User: A cysteine lies among the helices at this site on SarZ, an HTH-type transcriptional regulator. What holds a nanobody beside it?

The target sequence is MNNSILDGQLCFSLYSVSNALTRQYRPFLKEFDLTYPQFVVLLALYDQDNISLKELGEKTLFDSGTLTPLVQKLEAKEFLNRVSIAEDERVKKVILTDKARELKDQILDIPNQMRCSMRMSDEELATLKQLSKNLLQDL

The starting nanobody is QVQLQESGGGLVQAGGSLRLSCAASGSVSSDAYMGWYRQAPGKQREFVAISKGDDTNYAGSVKGRFTISRDNAKNTVYLQMNSLEPEDTAVYYCNVAQGDNAYWGQGTQVTVSA

Co-folded model of the target and the binder:
Amino acid sequence: MNNSILDGQLCFSLYSVSNALTRQYRPFLKEFDLTYPQFVVLLALYDQDNISLKELGEKTLFDSGTLTPLVQKLEAKEFLNRVSIAEDERVKKVILTDKARELKDQILDIPNQMRCSMRMSDEELATLKQLSKNLLQDL
Amino acid sequence: QVQLQESGGGLVQAGGSLRLSCAASGSVSSDAYMGWYRQAPGKQREFVAISKGDDTNYAGSVKGRFTISRDNAKNTVYLQMNSLEPEDTAVYYCNVAQGDNAYWGQGTQVTVSA
């Protein structure tokens, strides 16, 4: 019996969990024409609308090279607009559309539907979330 | 390709019970999501109950009153609805989600009279 080099790697474990979890979202997100990263952007805006790209990057943990194309695609899909502040046209805010507001309850309910894929207790999931946050702070 | 057929809807008095059934044809994985959603007139479709393997989850408004169950041998999911209220009146849709896709039935009407 071999221990695979991959099986010994914490990074592979986390990567694999992320990919597997993201795959489980696909059938639920496809009905809204969303990818998982686009869904993350919407979640952040449902929490706090009308924020700058910088603020959105801080909430989503996406760098600007990742975030800008996501926002562009969501704007093209009519989920949000980028709007200039009346006093300074160079400062833009990201604001949800009426379409996105009407879909809020359905989109926010997707994580509850996904709960069935996680055969861990609520306590175990809370611990995993905290450990992941702690690790992320060191990176 | 998955095709879904709901049955068991109808008119019932408040406090009564109904059992919905949904038969799936085509290739359905034993660990696919199978669930129930509903849409009242003038409202958006809302989640009711979902199952995956042995695990289930429910919308808060139906928890304790509704029970989802599944027969993988028959590719059939059921919704036992007890203690029905007029607010439960809606078209109930069966759903299967697997891979990249969600599949929907045509819906069955449930009407709960006061």

Reply: In the starting model, the binder's Lys52 and Asp55 rest against that cysteine, Cys116, while its Tyr33, Ile50 and Ala97 surround the target's Phe28. All structures and binding effects here are computed, not measured. Numbering runs sequentially along each chain, without an antibody scheme. Each mutant is compared with the template, the best design so far.

User: Is predicted binding up, down or flat after Y33G with I50V?

Reply: Far down, with no reliable pose. In the template, Tyr33 in CDR1 hydrogen-bonds to the target's Gln24, and Ile50 in CDR2 touches its Gln113. Both replacements remove bulk beside the target's Phe28, probably leaving it poorly covered.

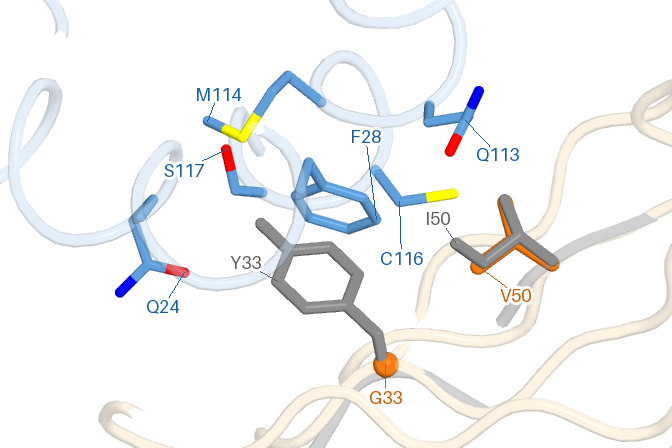
Y33G and I50V on the template's pose near target Gln24, Phe28 and Gln113, with old side chains gray, new ones orange and target residues blue. Here and below, any dashes link polar atoms that lie close in one sampled model; the text counts only contacts that most of the models share.

User: Is the D100I mutant predicted to bind more or less avidly than the template?

Reply: Much less avidly, and its placement is uncertain. Asp100 in CDR3 forms a salt bridge with the target's Arg26, which uncharged isoleucine cannot do.

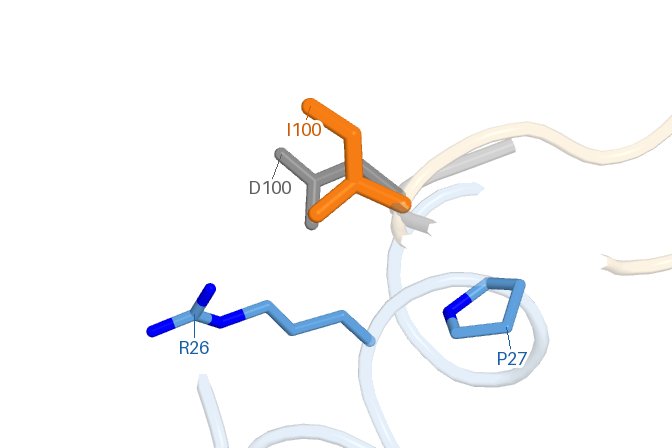
D100I overlaid on the template's pose beside target Arg26 and Pro27.

User: Does I50E with G99S make a worse binder?

Reply: Yes, far worse in prediction, without a dependable pose. Glutamate brings charge where Ile50 meets the target's Phe28, a plausible cost. However, Gly99 in CDR3, which only grazes the target's Arg23, Arg26 and Pro27, changes too.

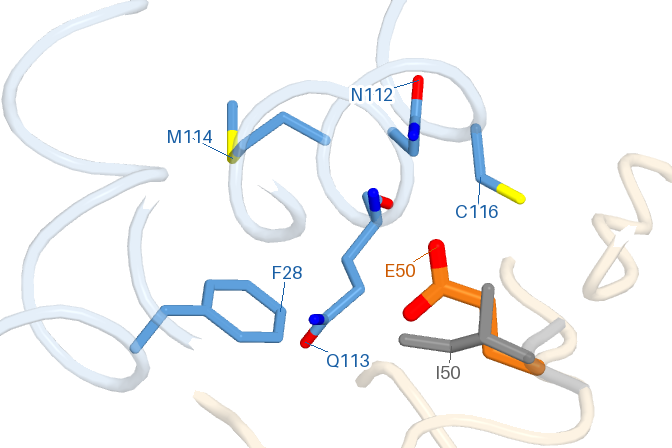
I50E on the template's pose near target Phe28 and Gln113.

User: Does Y33M with G99Y loosen the hold?

Reply: Yes, the modelled hold is greatly reduced, and no clear pose emerges. Methionine lacks the ring that Tyr33 sets against the target's Phe28, and tyrosine may crowd the space around Gly99. Either could be responsible.

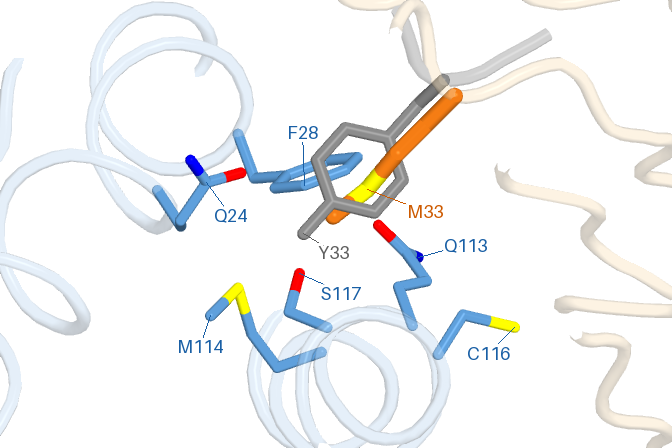
Y33M near target Gln24 and Phe28.

User: Is K52E with D100V enhancing, neutral or detrimental?

Reply: Strongly detrimental to predicted affinity, leaving the pose unresolved. Valine gives up the salt bridge to the target's Arg26, while glutamate reverses the charge of Lys52, the CDR2 residue lying against the target's Cys116 and Ser117.

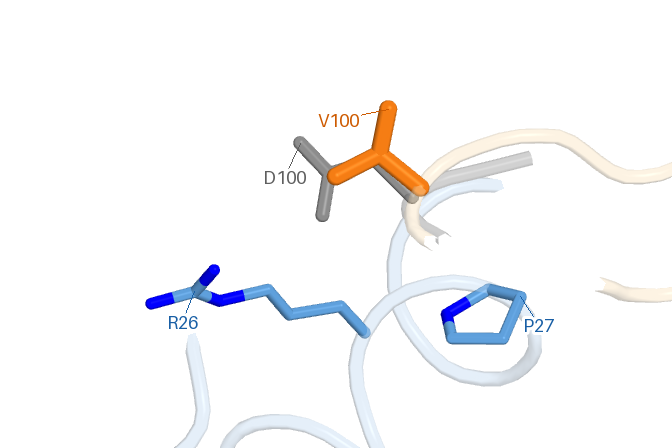
D100V on the template's pose beside target Arg26 and Pro27.

User: Up, down or flat after K52S with A97M?

Reply: Predicted binding is far down, with no trustworthy pose. Serine may be too short to reach the target's Cys116 and Ser117. Methionine enlarges Ala97, which meets the target's Pro27 and Phe28 from CDR3, but its separate effect is unknown.

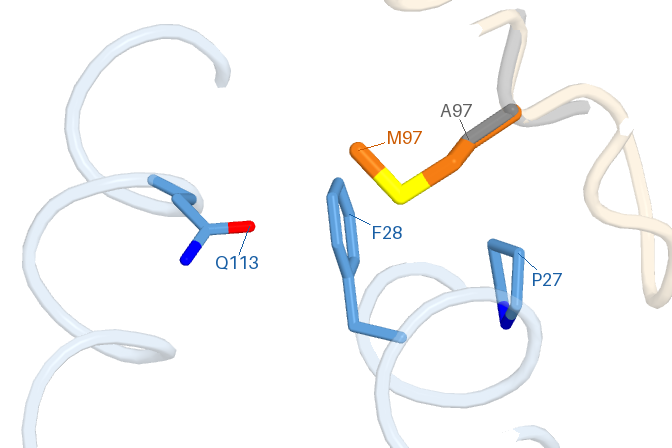
A97M on the template's pose near target Pro27 and Phe28.

User: Does the D55M mutant bind more or less avidly?

Reply: More avidly, by prediction, and it becomes the template. Met55 in CDR2 loses aspartate's salt bridge to the target's Arg119 but still lies against that residue and Cys116. The binder's Asp54 takes over the bridge, and its Asn57 gains contact with the target's Arg115. Methionine probably supplies better nonpolar packing while its neighbor handles the charge.

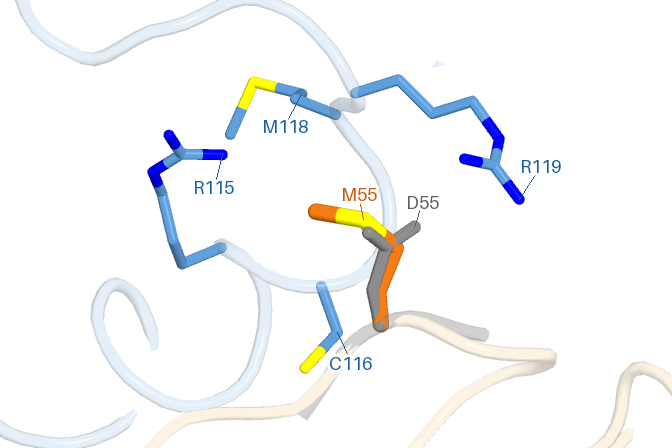
D55M beside target Cys116 and Arg119.

User: Is the binder worse after I50D with N101D?

Reply: Yes, it is predicted to be far worse, with no settled pose. Asn101 in CDR3 hydrogen-bonds to the target's Lys30, which aspartate might also manage. The likelier problem is an acid replacing Ile50 beside the target's Phe28, though the pair prevents certainty.

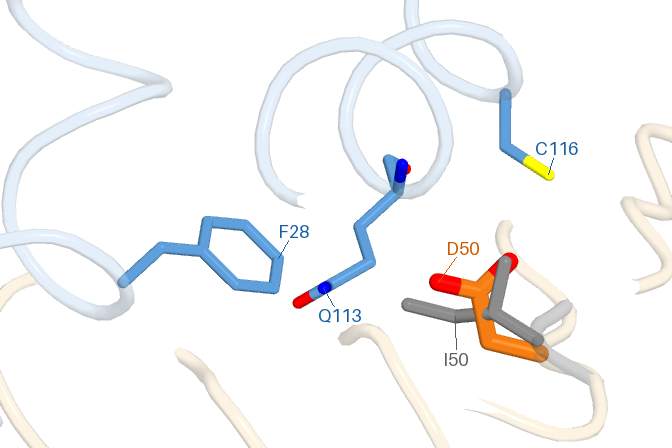
I50D on the template's pose near target Phe28 and Gln113.

User: Does D100Q reduce the hold?

Reply: Yes, the computed hold drops sharply and the pose becomes unreliable. Glutamine is polar but cannot form aspartate's salt bridge with the target's Arg26. Together with isoleucine and valine, this suggests the negative charge matters.

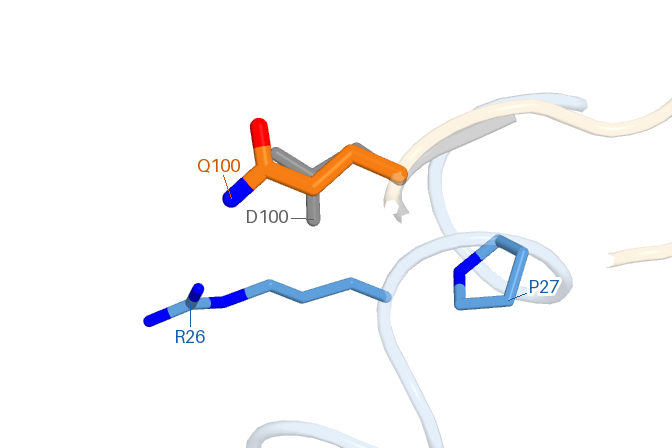
D100Q on the template's pose beside target Arg26 and Pro27.

User: How would you classify D54G?

Reply: Neutral for predicted affinity, so the template keeps Asp54. Glycine makes no lasting target contact, and the binder's Asn57 leaves the target's Arg115. The lost salt bridge to Arg119 appears dispensable.

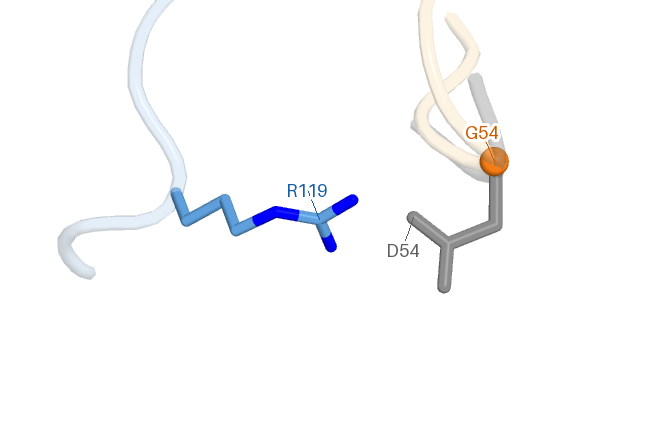
D54G near target Arg119.

User: Which way does binding go after Y33F with N57T?

Reply: Up, in the prediction, and both replacements enter the template. Phe33 loses the hydrogen bond to the target's Gln24 but nestles against Gln24, Phe28, Met114, Cys116 and Ser117. Thr57 in CDR2 hydrogen-bonds to the target's backbone at Cys116, whereas asparagine bonded at Asn112. The binder's Arg45 loses its salt bridge to the target's Glu31. Broader ring packing and the shifted bond could each contribute.

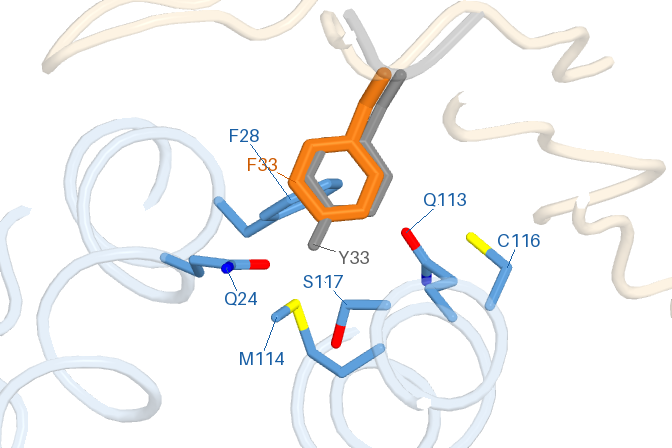
Y33F among target Gln24, Phe28, Met114, Cys116 and Ser117.

User: Does the A102P mutant bind more or less avidly?

Reply: About equally avidly in the model, so Ala102 stays in CDR3. Alanine touches the target's Glu31, whereas proline touches its Pro27 and Lys30, and the binder's Arg45 regains its bridge to Glu31. The exchanges seem to balance.

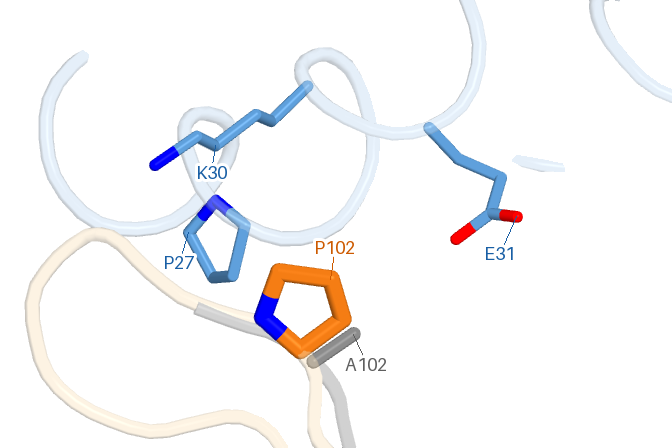
A102P near target Pro27, Lys30 and Glu31.

User: Does F33Y with N101E give a worse binder?

Reply: Yes, predicted binding is worse. Tyr33 recovers the hydrogen bond to the target's Gln24 and keeps most of the ring's packing. Glu101 forms a salt bridge with the target's Lys30, and the binder's Arg45 forms one with Glu31. However, the binder's Ala102 loses its packing on Glu31, and Trp104 its hydrogen bond there. Those losses may outweigh the gains, but neither replacement is isolated.

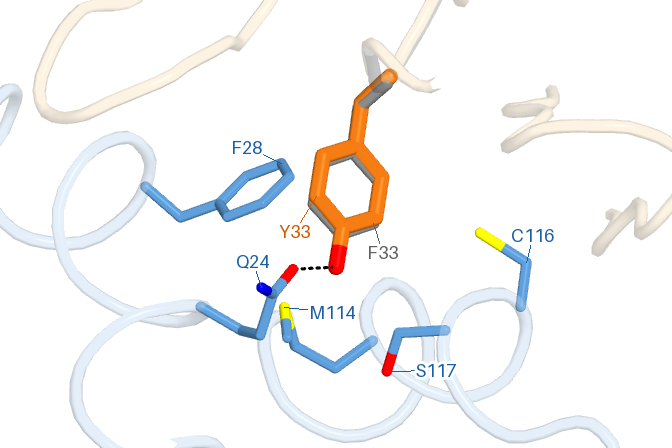
F33Y near target Gln24, Phe28 and Met114.

User: Does Y58T with A97K weaken the hold?

Reply: No, the predicted hold becomes firmer, and this mutant is the new template. Lys97 touches the target's Pro27 and Phe28, as alanine does, while CDR2 position 58 makes no persistent target contact before or after. The contacts do not explain the gain.

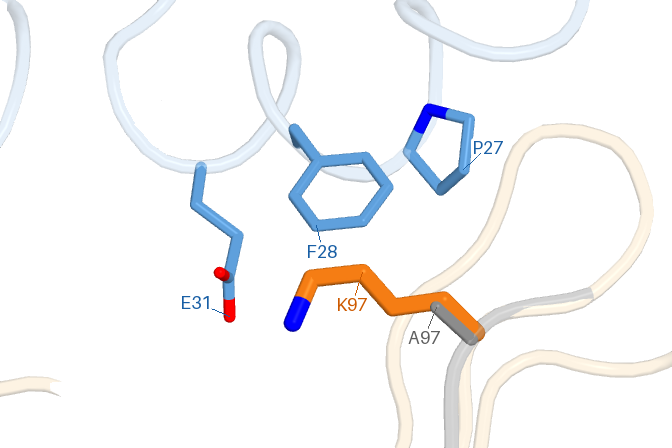
A97K near target Pro27, Phe28 and Glu31.

User: Is F33L with S51F enhancing, neutral or detrimental?

Reply: Detrimental to modelled affinity. Of the ring's target partners, Leu33 keeps only Phe28. Position 51 in CDR2 just brushes the target's Cys116 either way. The binder's Lys52 gains a hydrogen bond to the target's Gln24, but Ile50 leaves Gln113. Reduced packing is the probable cost.

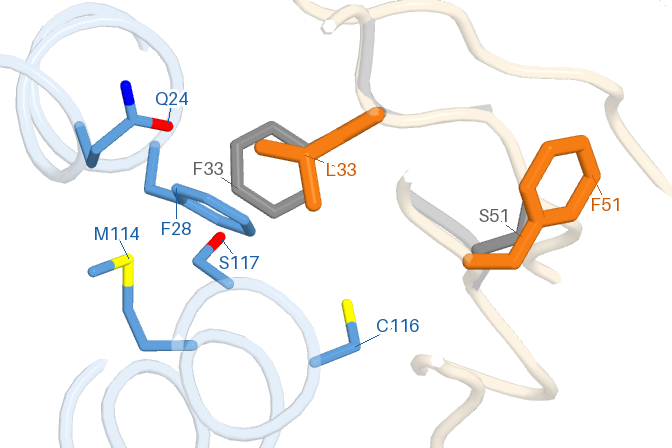
F33L and S51F with target Gln24, Phe28, Met114 and Cys116.

User: Up, down or flat after F33L with T57N?

Reply: Down, by prediction. Leu33 again reaches only the target's Phe28, and Asn57 returns the backbone hydrogen bond from Cys116 to Asn112. The binder's Ile50 trades the target's Gln113 for Cys116, which Lys52 leaves, and Asp100 adds packing on the target's Arg26. Both leucine mutants suggest a ring fits better, although each carries another replacement.

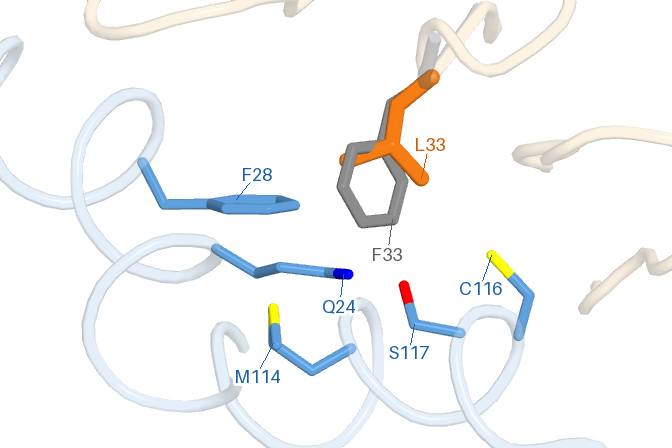
F33L near target Phe28, Met114 and Cys116.

User: Does K52L with K97Y bind more or less avidly?

Reply: Far less avidly, the prediction says, with no convincing pose. Leucine shortens the side chain facing the target's Cys116 and Ser117 and removes its charge, while tyrosine may crowd the target's Pro27 and Phe28. Their effects cannot be separated.

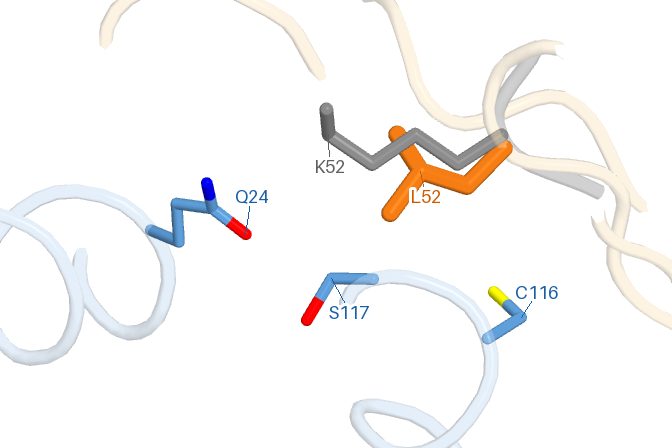
K52L on the template's pose near target Gln24, Cys116 and Ser117.

User: Which design is best overall?

Reply: The template carrying Y33F, D55M, N57T, Y58T and A97K. It is predicted to bind far better than the starting nanobody, with a confidently modelled interface.

Its sequence is QVQLQESGGGLVQAGGSLRLSCAASGSVSSDAFMGWYRQAPGKQREFVAISKGDMTTTAGSVKGRFTISRDNAKNTVYLQMNSLEPEDTAVYYCNVKQGDNAYWGQGTQVTVSA

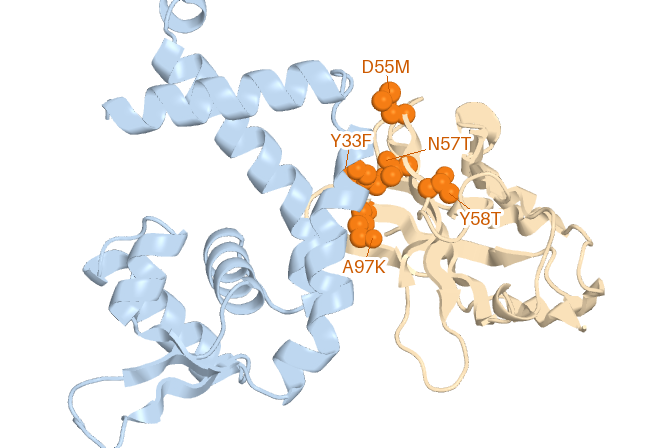
The whole final complex, with the target pale blue, the binder pale orange and side chains that differ from the start as orange spheres.

User: What does this target want from a binder?

Reply: The predictions favor a nonpolar core around the target's Phe28, with an aromatic ring at binder position 33, best seen as phenylalanine, and isoleucine at 50. Around the target's Cys116, they favor methionine at 55, lysine at 52 and threonine at 57. Asp100 supplies the charge facing the target's Arg26, and Asn101 hydrogen-bonds to its Lys30. Lys97 and Thr58 are favored as a pair.

The binder's framework, left unchanged throughout, also carries contacts: Tyr37 and Phe47 meet the target's Gln113, Gln44 its Gln106, and Trp104 its Glu31. Binder position 54 tolerates glycine, and 102 tolerates proline.

The predictions argue against removing the charge at 100. On the weaker evidence of paired replacements, they also discourage losing the ring at 33, putting an acid at 50, or replacing Lys52 or Gly99. An extra salt bridge alone does not ensure better predicted binding.